Biochemist: The target is a small nuclear ribonucleoprotein from Ordospora, possibly a single domain of it: MGRNAVPSLAKLLHTQVVIKMSNGVVLEGVILGYDAYMNAVLSDISEPEGMPFSVIVRGEFVESIVPVDKSE

The starting antibody Fv is: VH: QVQLVQSGAEVKKPGASVKVSCKASGYIFLKYSMNWVRQAPGQGLEWIGWIIINVGMIKYNEKFKGRVTMTRDTSISTAYMELSRLRSDDTAVYYCATLVFRGREKSEYWGQGTLVTVSS VL: DIQMTQSPSSLSASVGDRVTITCKASQNIYESVAWFQQKPGKAPKALIYSADDLFSGVPSRFSGSGSGTDFTLTISSLQPEDFATYYCQQYYEQEYTFGQGTKLEIK

This is the structural model for those sequences.
Amino acid sequence: MGRNAVPSLAKLLHTQVVIKMSNGVVLEGVILGYDAYMNAVLSDISEPEGMPFSVIVRGEFVESIVPVDKSE
Amino acid sequence: QVQLVQSGAEVKKPGASVKVSCKASGYIFLKYSMNWVRQAPGQGLEWIGWIIINVGMIKYNEKFKGRVTMTRDTSISTAYMELSRLRSDDTAVYYCATLVFRGREKSEYWGQGTLVTVSS
Amino acid sequence: DIQMTQSPSSLSASVGDRVTITCKASQNIYESVAWFQQKPGKAPKALIYSADDLFSGVPSRFSGSGSGTDFTLTISSLQPEDFATYYCQQYYEQEYTFGQGTKLEIK
């Protein structure tokens, strides 16, 4: 995540996203909130299976966050 | 379906504290956040804060920082907002609200409101 | 703090009219605006998020537009149940703020 990622998270608040982590892990869920350090709370997680209802995603380990197209 | 049921009206003296409860049903409480909003008589809406239920991350409106505490008890699906050192201008209806995302649904649900009256 | 200034503060209109309510943010908030409807004695009802997306179950006569600092809520054809007070809200900052409200009255 770049230093200006807060504006990007604001646009994504309460939307379904795919988060790619620097370790290769991919998470899909809804952003419920975030802090100034780009730590985000992800909920309603559909990928991967078996995840807790909510997790904290540390911004320093985030490679990308992309909104999910809900056309299907 | 989704319901947010708040505790009953309260009358308090200045300097006291009040704790309003908000019991959730009809959705998975742990998956979402809870917002608290108030409205003084004849006035607009004022955001108090939010809590993300599972992880406990909280943000307070700076106006209330130091006087407000938000908590939850996940075993009974209940959120709480406590306001201390009450003043007469804290007289308001206090609401809890949650935003629910389920499939393509995006809906916001509100409690019925709790009137808190602060009078000397 | 990001301030949200609504206009007009009140307006009168008739059933079937097209109504536009505006909200101006004190700084760029991109599309991080929601709109709410409130009737007397009732809790608010969320209408729009992300400037132009309808919440589930909200009638399509409601629409939103704008980005940056200037936002509008439009009701394309007023119905009797639409007479209420309307609020905008920014959620760009982690500390949310509401506009002062716009009271929409039957003429």
């Amino acid at each position: 995540m770049g230093r200006n990622a807060v504006p990007s998270l604001a646009k994504l608040l309460h939307t379904q996203v795919v988060i790619k982590m620097s370790n290769g892990v991919v998470l899909e869920g809804v952003i419920l909130g975030y802090d100034a350090y780009m730590n985000a709370v992800l909920s309603d997680i559909s990928e991967p299976e078996g995840m807790p209802f909510s997790v904290i995603v540390r911004g320093e380990f985030v490679e990308s966050i992309v909104p999910v197209d809900k056309s299907e | 379906q989704v319901q947010l049921v708040q505790s009953g009206a309260e009358v308090k003296k200045p300097g006291a504290s009040v704790k309003v409860s908000c019991k959730a049903s009809g959705y998975i409480f742990l998956k979402y956040s809870m917002n608290w909003v108030r409205q003084a008589p004849g006035q607009g809406l004022e955001w108090i804060g939010w809590i993300i239920i599972n992880v406990g991350m909280i943000k307070y409106n700076e106006k209330f920082k130091g006087r407000v505490t938000m908590t939850r008890d996940t075993s009974i699906s209940t959120a709480y907002m406590e306001l201390s050192r009450l003043r007469s201008d804290d007289t308001a209806v206090y609401y809890c609200a949650t935003l629910v995302f389920r499939g393509r649904e995006k809906s916001e649900y509100w409690g019925q409101g709790t009137l808190v009256t602060v009078s000397s | 703090d990001i301030q949200m200034t609504q206009s007009p503060s009140s307006l009168s209109a008739s059933v079937g009219d097209r109504v536009t309510i505006t909200c101006k943010a004190s700084q760029n908030i991109y599309e991080s605006v929601a709109w709410f409807q409130q009737k007397p004695g009732k809790a608010p009802k969320a209408l729009i998020y992300s400037a132009d997306d309808l919440f589930s179950g909200v009638p399509s006569r409601f629409s939103g537009s704008g980005s940056g600092t200037d936002f509008t809520l439009t009701i394309s054809s007023l119905q009797p149940e639409d007479f209420a007070t309307y609020y905008c809200q920014q959620y760009y900052e982690q500390e949310y703020t509401f506009g002062q409200g716009t009271k929409l009255e039957i003429k």

Where is the site?

Structural biologist: It spans helical A10 and K11, strand residues including H14, V30, L32, Y34, V41 and S54, and loop residues including D44, F53 and K70. Numbering is sequential along each chain; binder residues carry VH or VL, and unprefixed residues are the target's. Everything said here about binding comes from computed structures and outcomes, not measurements.

Biochemist: Each round modifies the best design so far, the parent sequence. In what direction, if any, would VL Y30D move binding?

Structural biologist: Sharply upward, by prediction. The starting design has no reliable binding pose, whereas the new aspartate in CDR-L1 forms a salt bridge with K11. Pairing opposite charges plausibly helps this Fv settle into one orientation. The variant becomes the parent sequence.

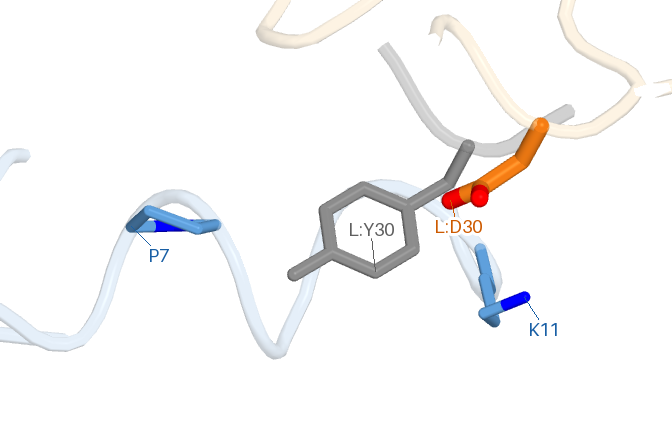
VL Y30D near target P7 and K11, with the old side chain gray, the new one orange and target residues blue. Each close-up shows one of several predicted models, with close polar atoms joined by dashes; a bond that most other predictions lack is treated as absent in the text.

Biochemist: Is binding diminished in the VH I28T + VH N54E variant?

Structural biologist: Yes, it is predicted to be greatly diminished. VH I28 in CDR-H1 rests against F53, and VH N54 in CDR-H2 against S54, but the variant has no dependable pose. A longer, charged glutamate may fit poorly beside S54, though the substitutions are not tested separately. Neither is kept.

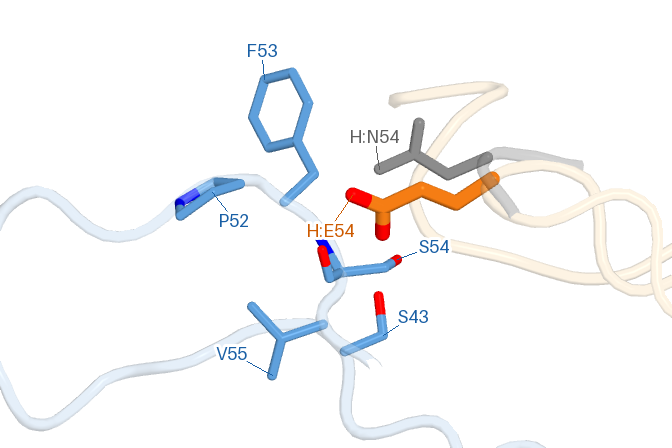
VH N54E overlaid on the parent pose, near target S43, F53 and S54.

Biochemist: What would you expect VH G103Y + VH R104W + VL D30W to do to binding strength, if anything?

Structural biologist: Probably weaken it. In CDR-H3, position 103 goes from grazing Q16 to lying against K70, while position 104 leaves K70 for Q16, V30 and a hydrogen bond to D44. VL W30 touches K11 but cannot form a salt bridge. CDR-H2 contacts rearrange, and VH K31 loses both F53 and its backbone hydrogen bond to S43. The aromatics seem to displace useful contacts as they make their own. The parent sequence stays.

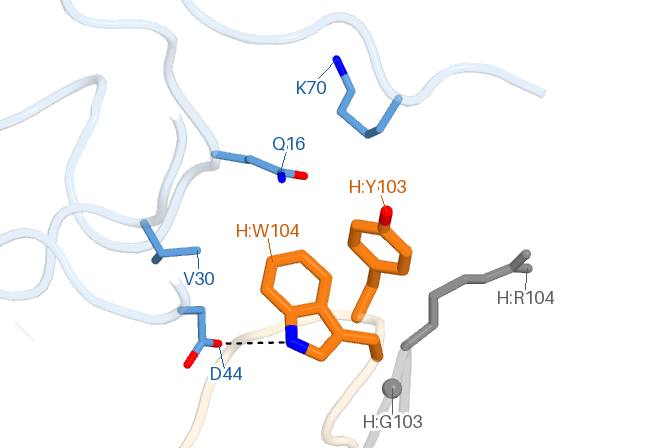
VH R104W and VH G103Y near target Q16, V30, D44 and K70, with the parent overlaid on the variant's pose.

Biochemist: Does VH M57L + VH F101R + VL Y91F undermine what the parent sequence already does well?

Structural biologist: Yes, severely, in the prediction, and no convincing pose remains. In the parent, VH M57 in CDR-H2 covers Y34 and V41, VH F101 in CDR-H3 covers H14 and V30, and VL Y91 in CDR-L3 only brushes L13. I suspect the charged arginine suits a partly hydrophobic surface badly, but the other substitutions may contribute. All are dropped.

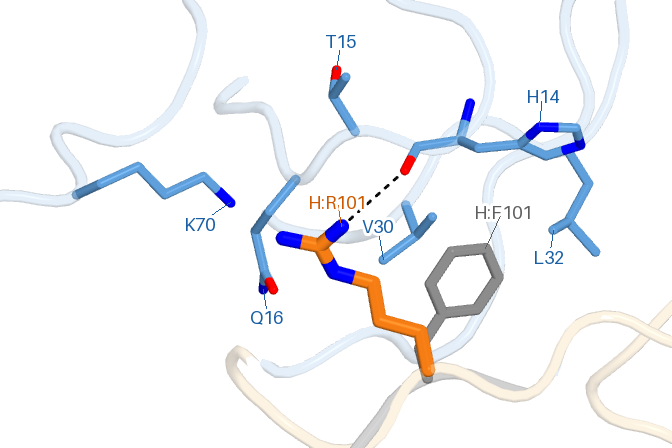
VH F101R near target H14, V30, L32 and K70.

Biochemist: Predict the direction in which VH K106R + VL F55M shifts affinity.

Structural biologist: Upward; affinity likely rises. At CDR-H3 position 106, arginine keeps lysine's hydrogen bond to the H14 backbone, though not its packing there. VL position 55 in CDR-L2 makes no lasting target contact either way. The gains lie elsewhere: VH Y32 now touches and hydrogen-bonds to D44, and VH R104 reaches D69. That suggests an indirect adjustment of the loops, attributable to neither substitution alone. Both enter the parent sequence.

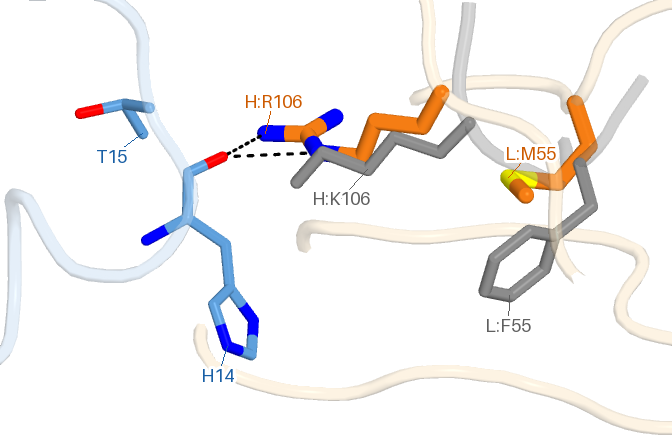
VH K106R and VL F55M, with target H14 and T15.

Biochemist: Which way, if at all, would VH I28T + VH E105S + VH E108M move binding?

Structural biologist: Upward, according to the model. Threonine, branched like isoleucine, still sits against F53. CDR-H3 positions 105 and 108 have no persistent target contact before or after, so contacts do not explain the gain. All three are carried forward. Since VH I28T is acceptable here, suspicion for its earlier setback shifts toward VH N54E.

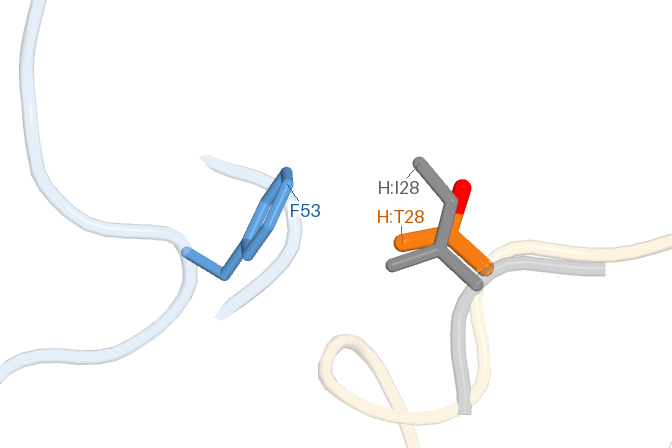
VH I28T beside target F53.

Biochemist: Is binding diminished with VL Y49K?

Structural biologist: Yes, the predicted loss is large. This framework tyrosine lies against H14 and hydrogen-bonds to it. Lysine gives up both interactions and bonds to the L13 backbone instead. VH Y32 also loses D44, and VH N54 trades packing for a hydrogen bond at S54. A flexible, charged chain apparently cannot replace a ring that offers H14 both a flat face and a hydroxyl. The tyrosine stays.

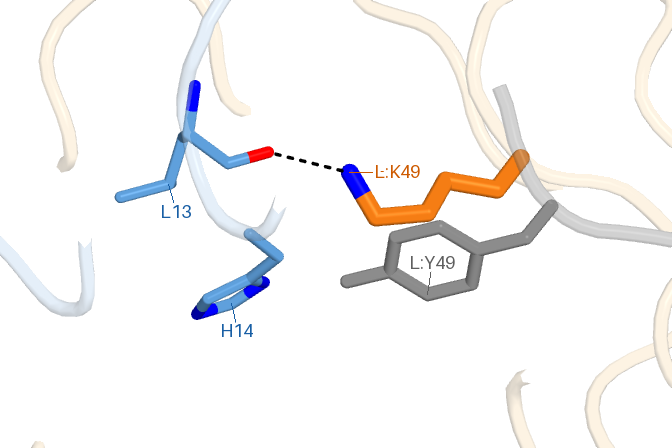
VL Y49K with target L13 and H14.

Biochemist: What do you expect from VH N54R + VH F101L + VL D53Q?

Structural biologist: Probably much weaker binding, and the model cannot place the variant reliably. In the parent, VH N54 touches S54, VH F101 now spans H14, V30 and L32, and VL D53 in CDR-L2 forms a salt bridge with K70. Arginine adds bulk, leucine offers less surface than the ring, and glutamine removes the pairing charge. Any of these could be responsible, and none is retained.

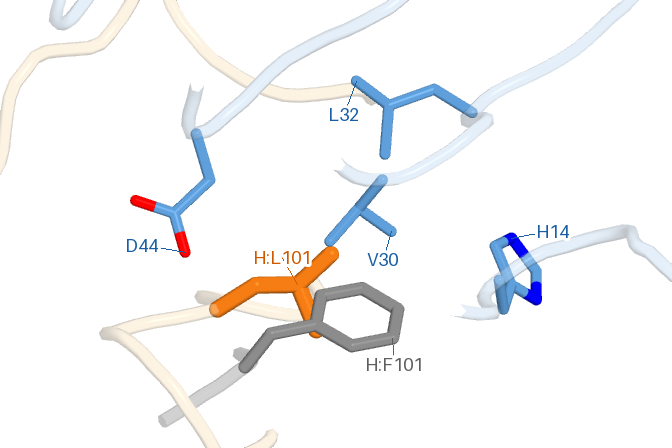
VH F101L near target H14, V30, L32 and D44.

Biochemist: Does VH N54I + VL Y96M undermine the parent sequence's hold on the target?

Structural biologist: Yes, the prediction is far worse. Locally little changes: isoleucine meets S54 as asparagine does, and methionine in CDR-L3 skims H14 as tyrosine does. Farther off, VH Y32 loses D44 and VH R104 loses D69. The Fv may sit differently, but the local contacts do not reveal why. The parent sequence stands.

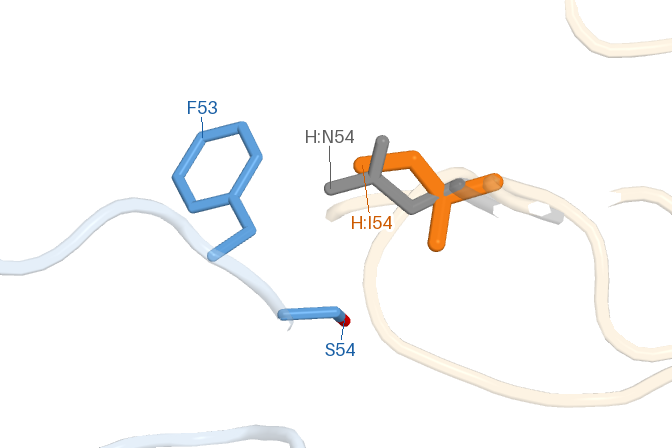
VH N54I beside target F53 and S54.

Biochemist: Predict how VH I52W + VH R104K + VL Y96I shifts affinity.

Structural biologist: Downward; affinity likely drops steeply, with no trustworthy pose. VH I52 in CDR-H2 fits against L32 and V41, where tryptophan may be too large. VH R104 lies along V68, D69 and K70 and hydrogen-bonds to the D69 backbone; lysine keeps the charge but lacks the broad guanidinium group. VL Y96 has only a glancing contact with H14. The blame cannot be divided, and the set is discarded.

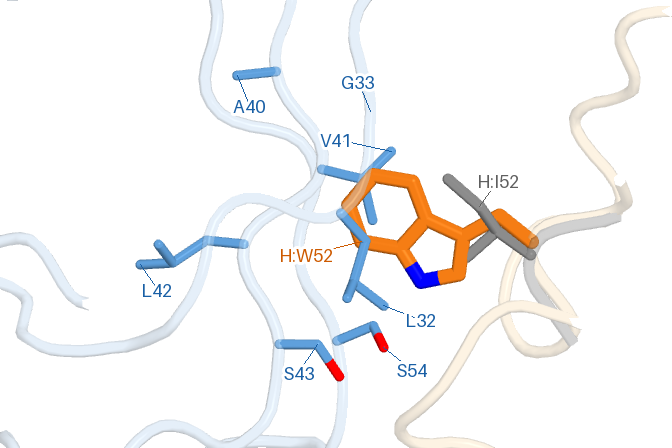
VH I52W overlaid on the parent pose, near target L32, G33, V41 and S54.

Biochemist: In what direction, if any, would VH V55R + VL D30N move binding?

Structural biologist: Far downward, by prediction, and the pose becomes uncertain. In the parent, VH V55 in CDR-H2 makes a hydrophobic contact with V41, an unpromising partner for a long, charged arginine. Asparagine at VL position 30 keeps roughly the aspartate's shape but cannot form its salt bridge with K11. Either could matter; neither is adopted.

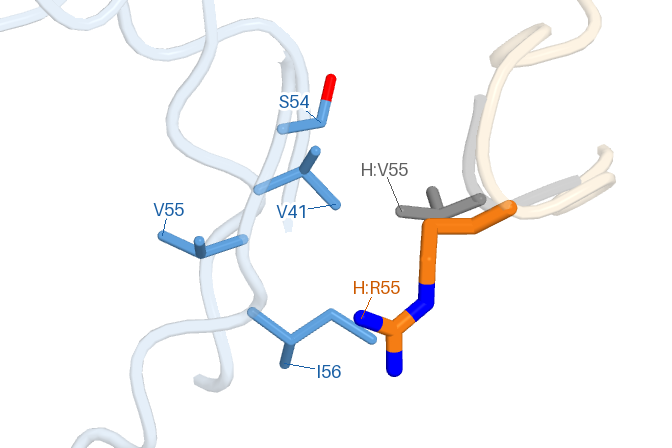
VH V55R overlaid on the parent pose, near target V41, S54 and I56.

Biochemist: Is binding diminished in the VH L30Y + VL D30W variant?

Structural biologist: Yes, it is expected to be weaker. Tyrosine in CDR-H1 takes over leucine's contact with F53 without adding a partner. Tryptophan still leans on K11, but the salt bridge is gone, and VH R104 loses its packing against D69. The bigger rings seem to buy nothing, so the parent sequence is unchanged.

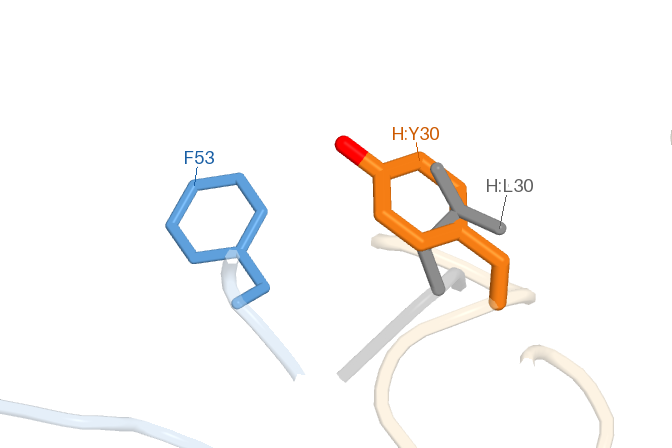
VH L30Y beside target F53.

Biochemist: What would you expect VL D30Y to do to binding strength?

Structural biologist: Probably nothing appreciable. The restored tyrosine lies against K11 without a salt bridge. VL Y96 gains a hydrogen bond to H14, while VL Q94 loses contact with L13 and G33. So the charge pair that seems to help the starting design looks dispensable in this later background, and its loss alone is unlikely to explain the tryptophan and asparagine variants. With no clear gain, the aspartate stays.

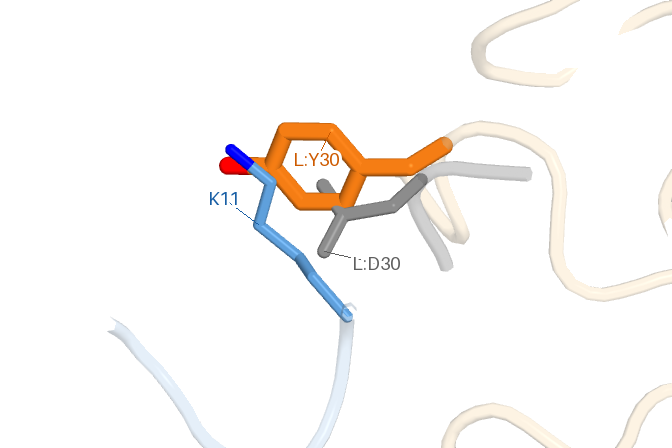
VL D30Y beside target K11.

Biochemist: Does VH R106W undermine what the parent sequence does well?

Structural biologist: Yes, heavily in the model, which no longer finds a credible pose. Arginine hydrogen-bonds to the H14 backbone, as lysine does before it. Both are long, flexible, positively charged donors; a rigid indole presumably cannot reach the same way or crowds the loop. The arginine remains.

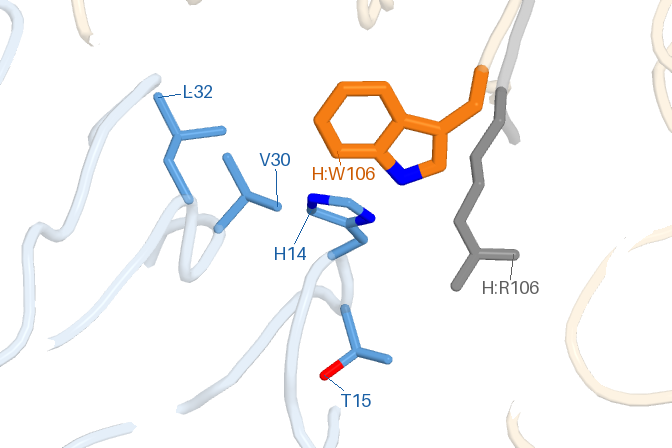
VH R106W overlaid on the parent pose, near target H14, T15, V30 and L32.

Biochemist: Predict the direction in which VH N54D + VL Y91R + VL E93D shifts affinity.

Structural biologist: Downward; affinity likely falls a long way. VH D54 keeps the S54 contact and adds hydrogen bonds to its side chain and backbone. VL R91 bonds to H14, which tyrosine only brushes along with L13. In the same CDR-L3 loop, VL D93 gives up faint contacts with A10 and Y34. Meanwhile VH Y32 loses D44 and VH R104 loses its packing on V68. The new hydrogen bonds apparently fail to compensate, and the variant is set aside.

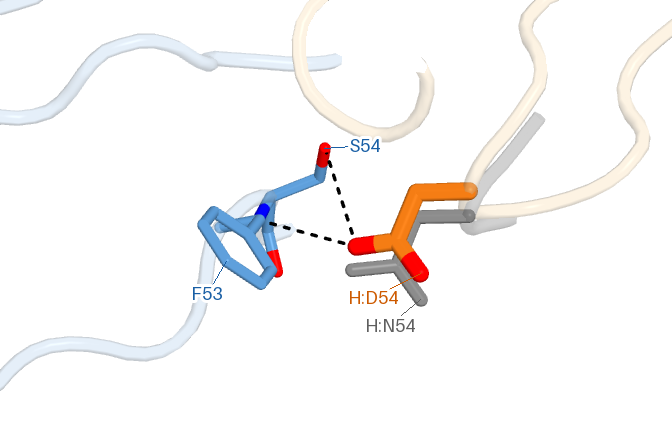
VH N54D beside target F53 and S54.

Biochemist: Which design comes out best overall?

Structural biologist: The one carrying VH I28T + VH E105S + VH K106R + VH E108M + VL Y30D + VL F55M. It has a confidently modelled interface and is predicted to bind far better than the start: VH: QVQLVQSGAEVKKPGASVKVSCKASGYTFLKYSMNWVRQAPGQGLEWIGWIIINVGMIKYNEKFKGRVTMTRDTSISTAYMELSRLRSDDTAVYYCATLVFRGRSRSMYWGQGTLVTVSS VL: DIQMTQSPSSLSASVGDRVTITCKASQNIDESVAWFQQKPGKAPKALIYSADDLMSGVPSRFSGSGSGTDFTLTISSLQPEDFATYYCQQYYEQEYTFGQGTKLEIK

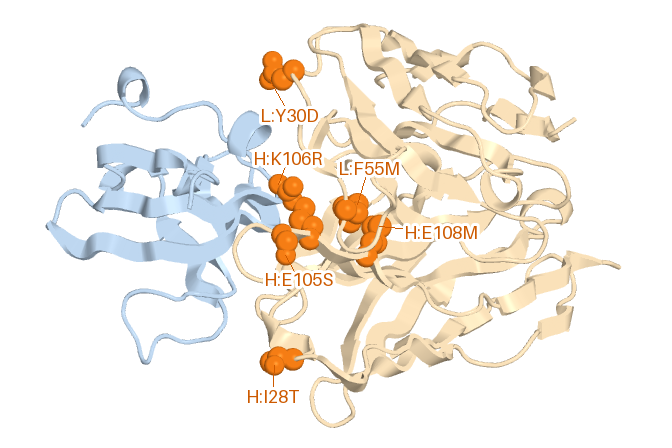
The final complex, with the target pale blue, the binder pale orange and side chains that differ from the start as orange spheres.

Biochemist: What does this target want from a binder?

Structural biologist: The predictions favor hydrophobic cover over V30, L32, Y34 and V41, supplied by VH I52, VH V55, VH M57 and aromatic VH F101, with VH T28 and VH L30 against F53. Around H14, they favor tyrosine at VL position 49 and a long, basic donor at VH position 106, the preferences best supported by single substitutions.

The favored polar contacts are VH K31 and VH Y32 with D44, VH R104 with the D69 backbone, VL D53 with K70, and VL Q94 with the Y34 backbone. Opposite K11, aspartate helps early at VL position 30, though tyrosine later does about as well.

The predictions argue against lysine at VL position 49 and tryptophan at VH position 106. Less firmly, because the evidence comes from combinations, they disfavor replacing VH N54, putting charge or extra bulk on the hydrophobic patch, and gaining local hydrogen bonds at the expense of the contact between VH Y32 and D44.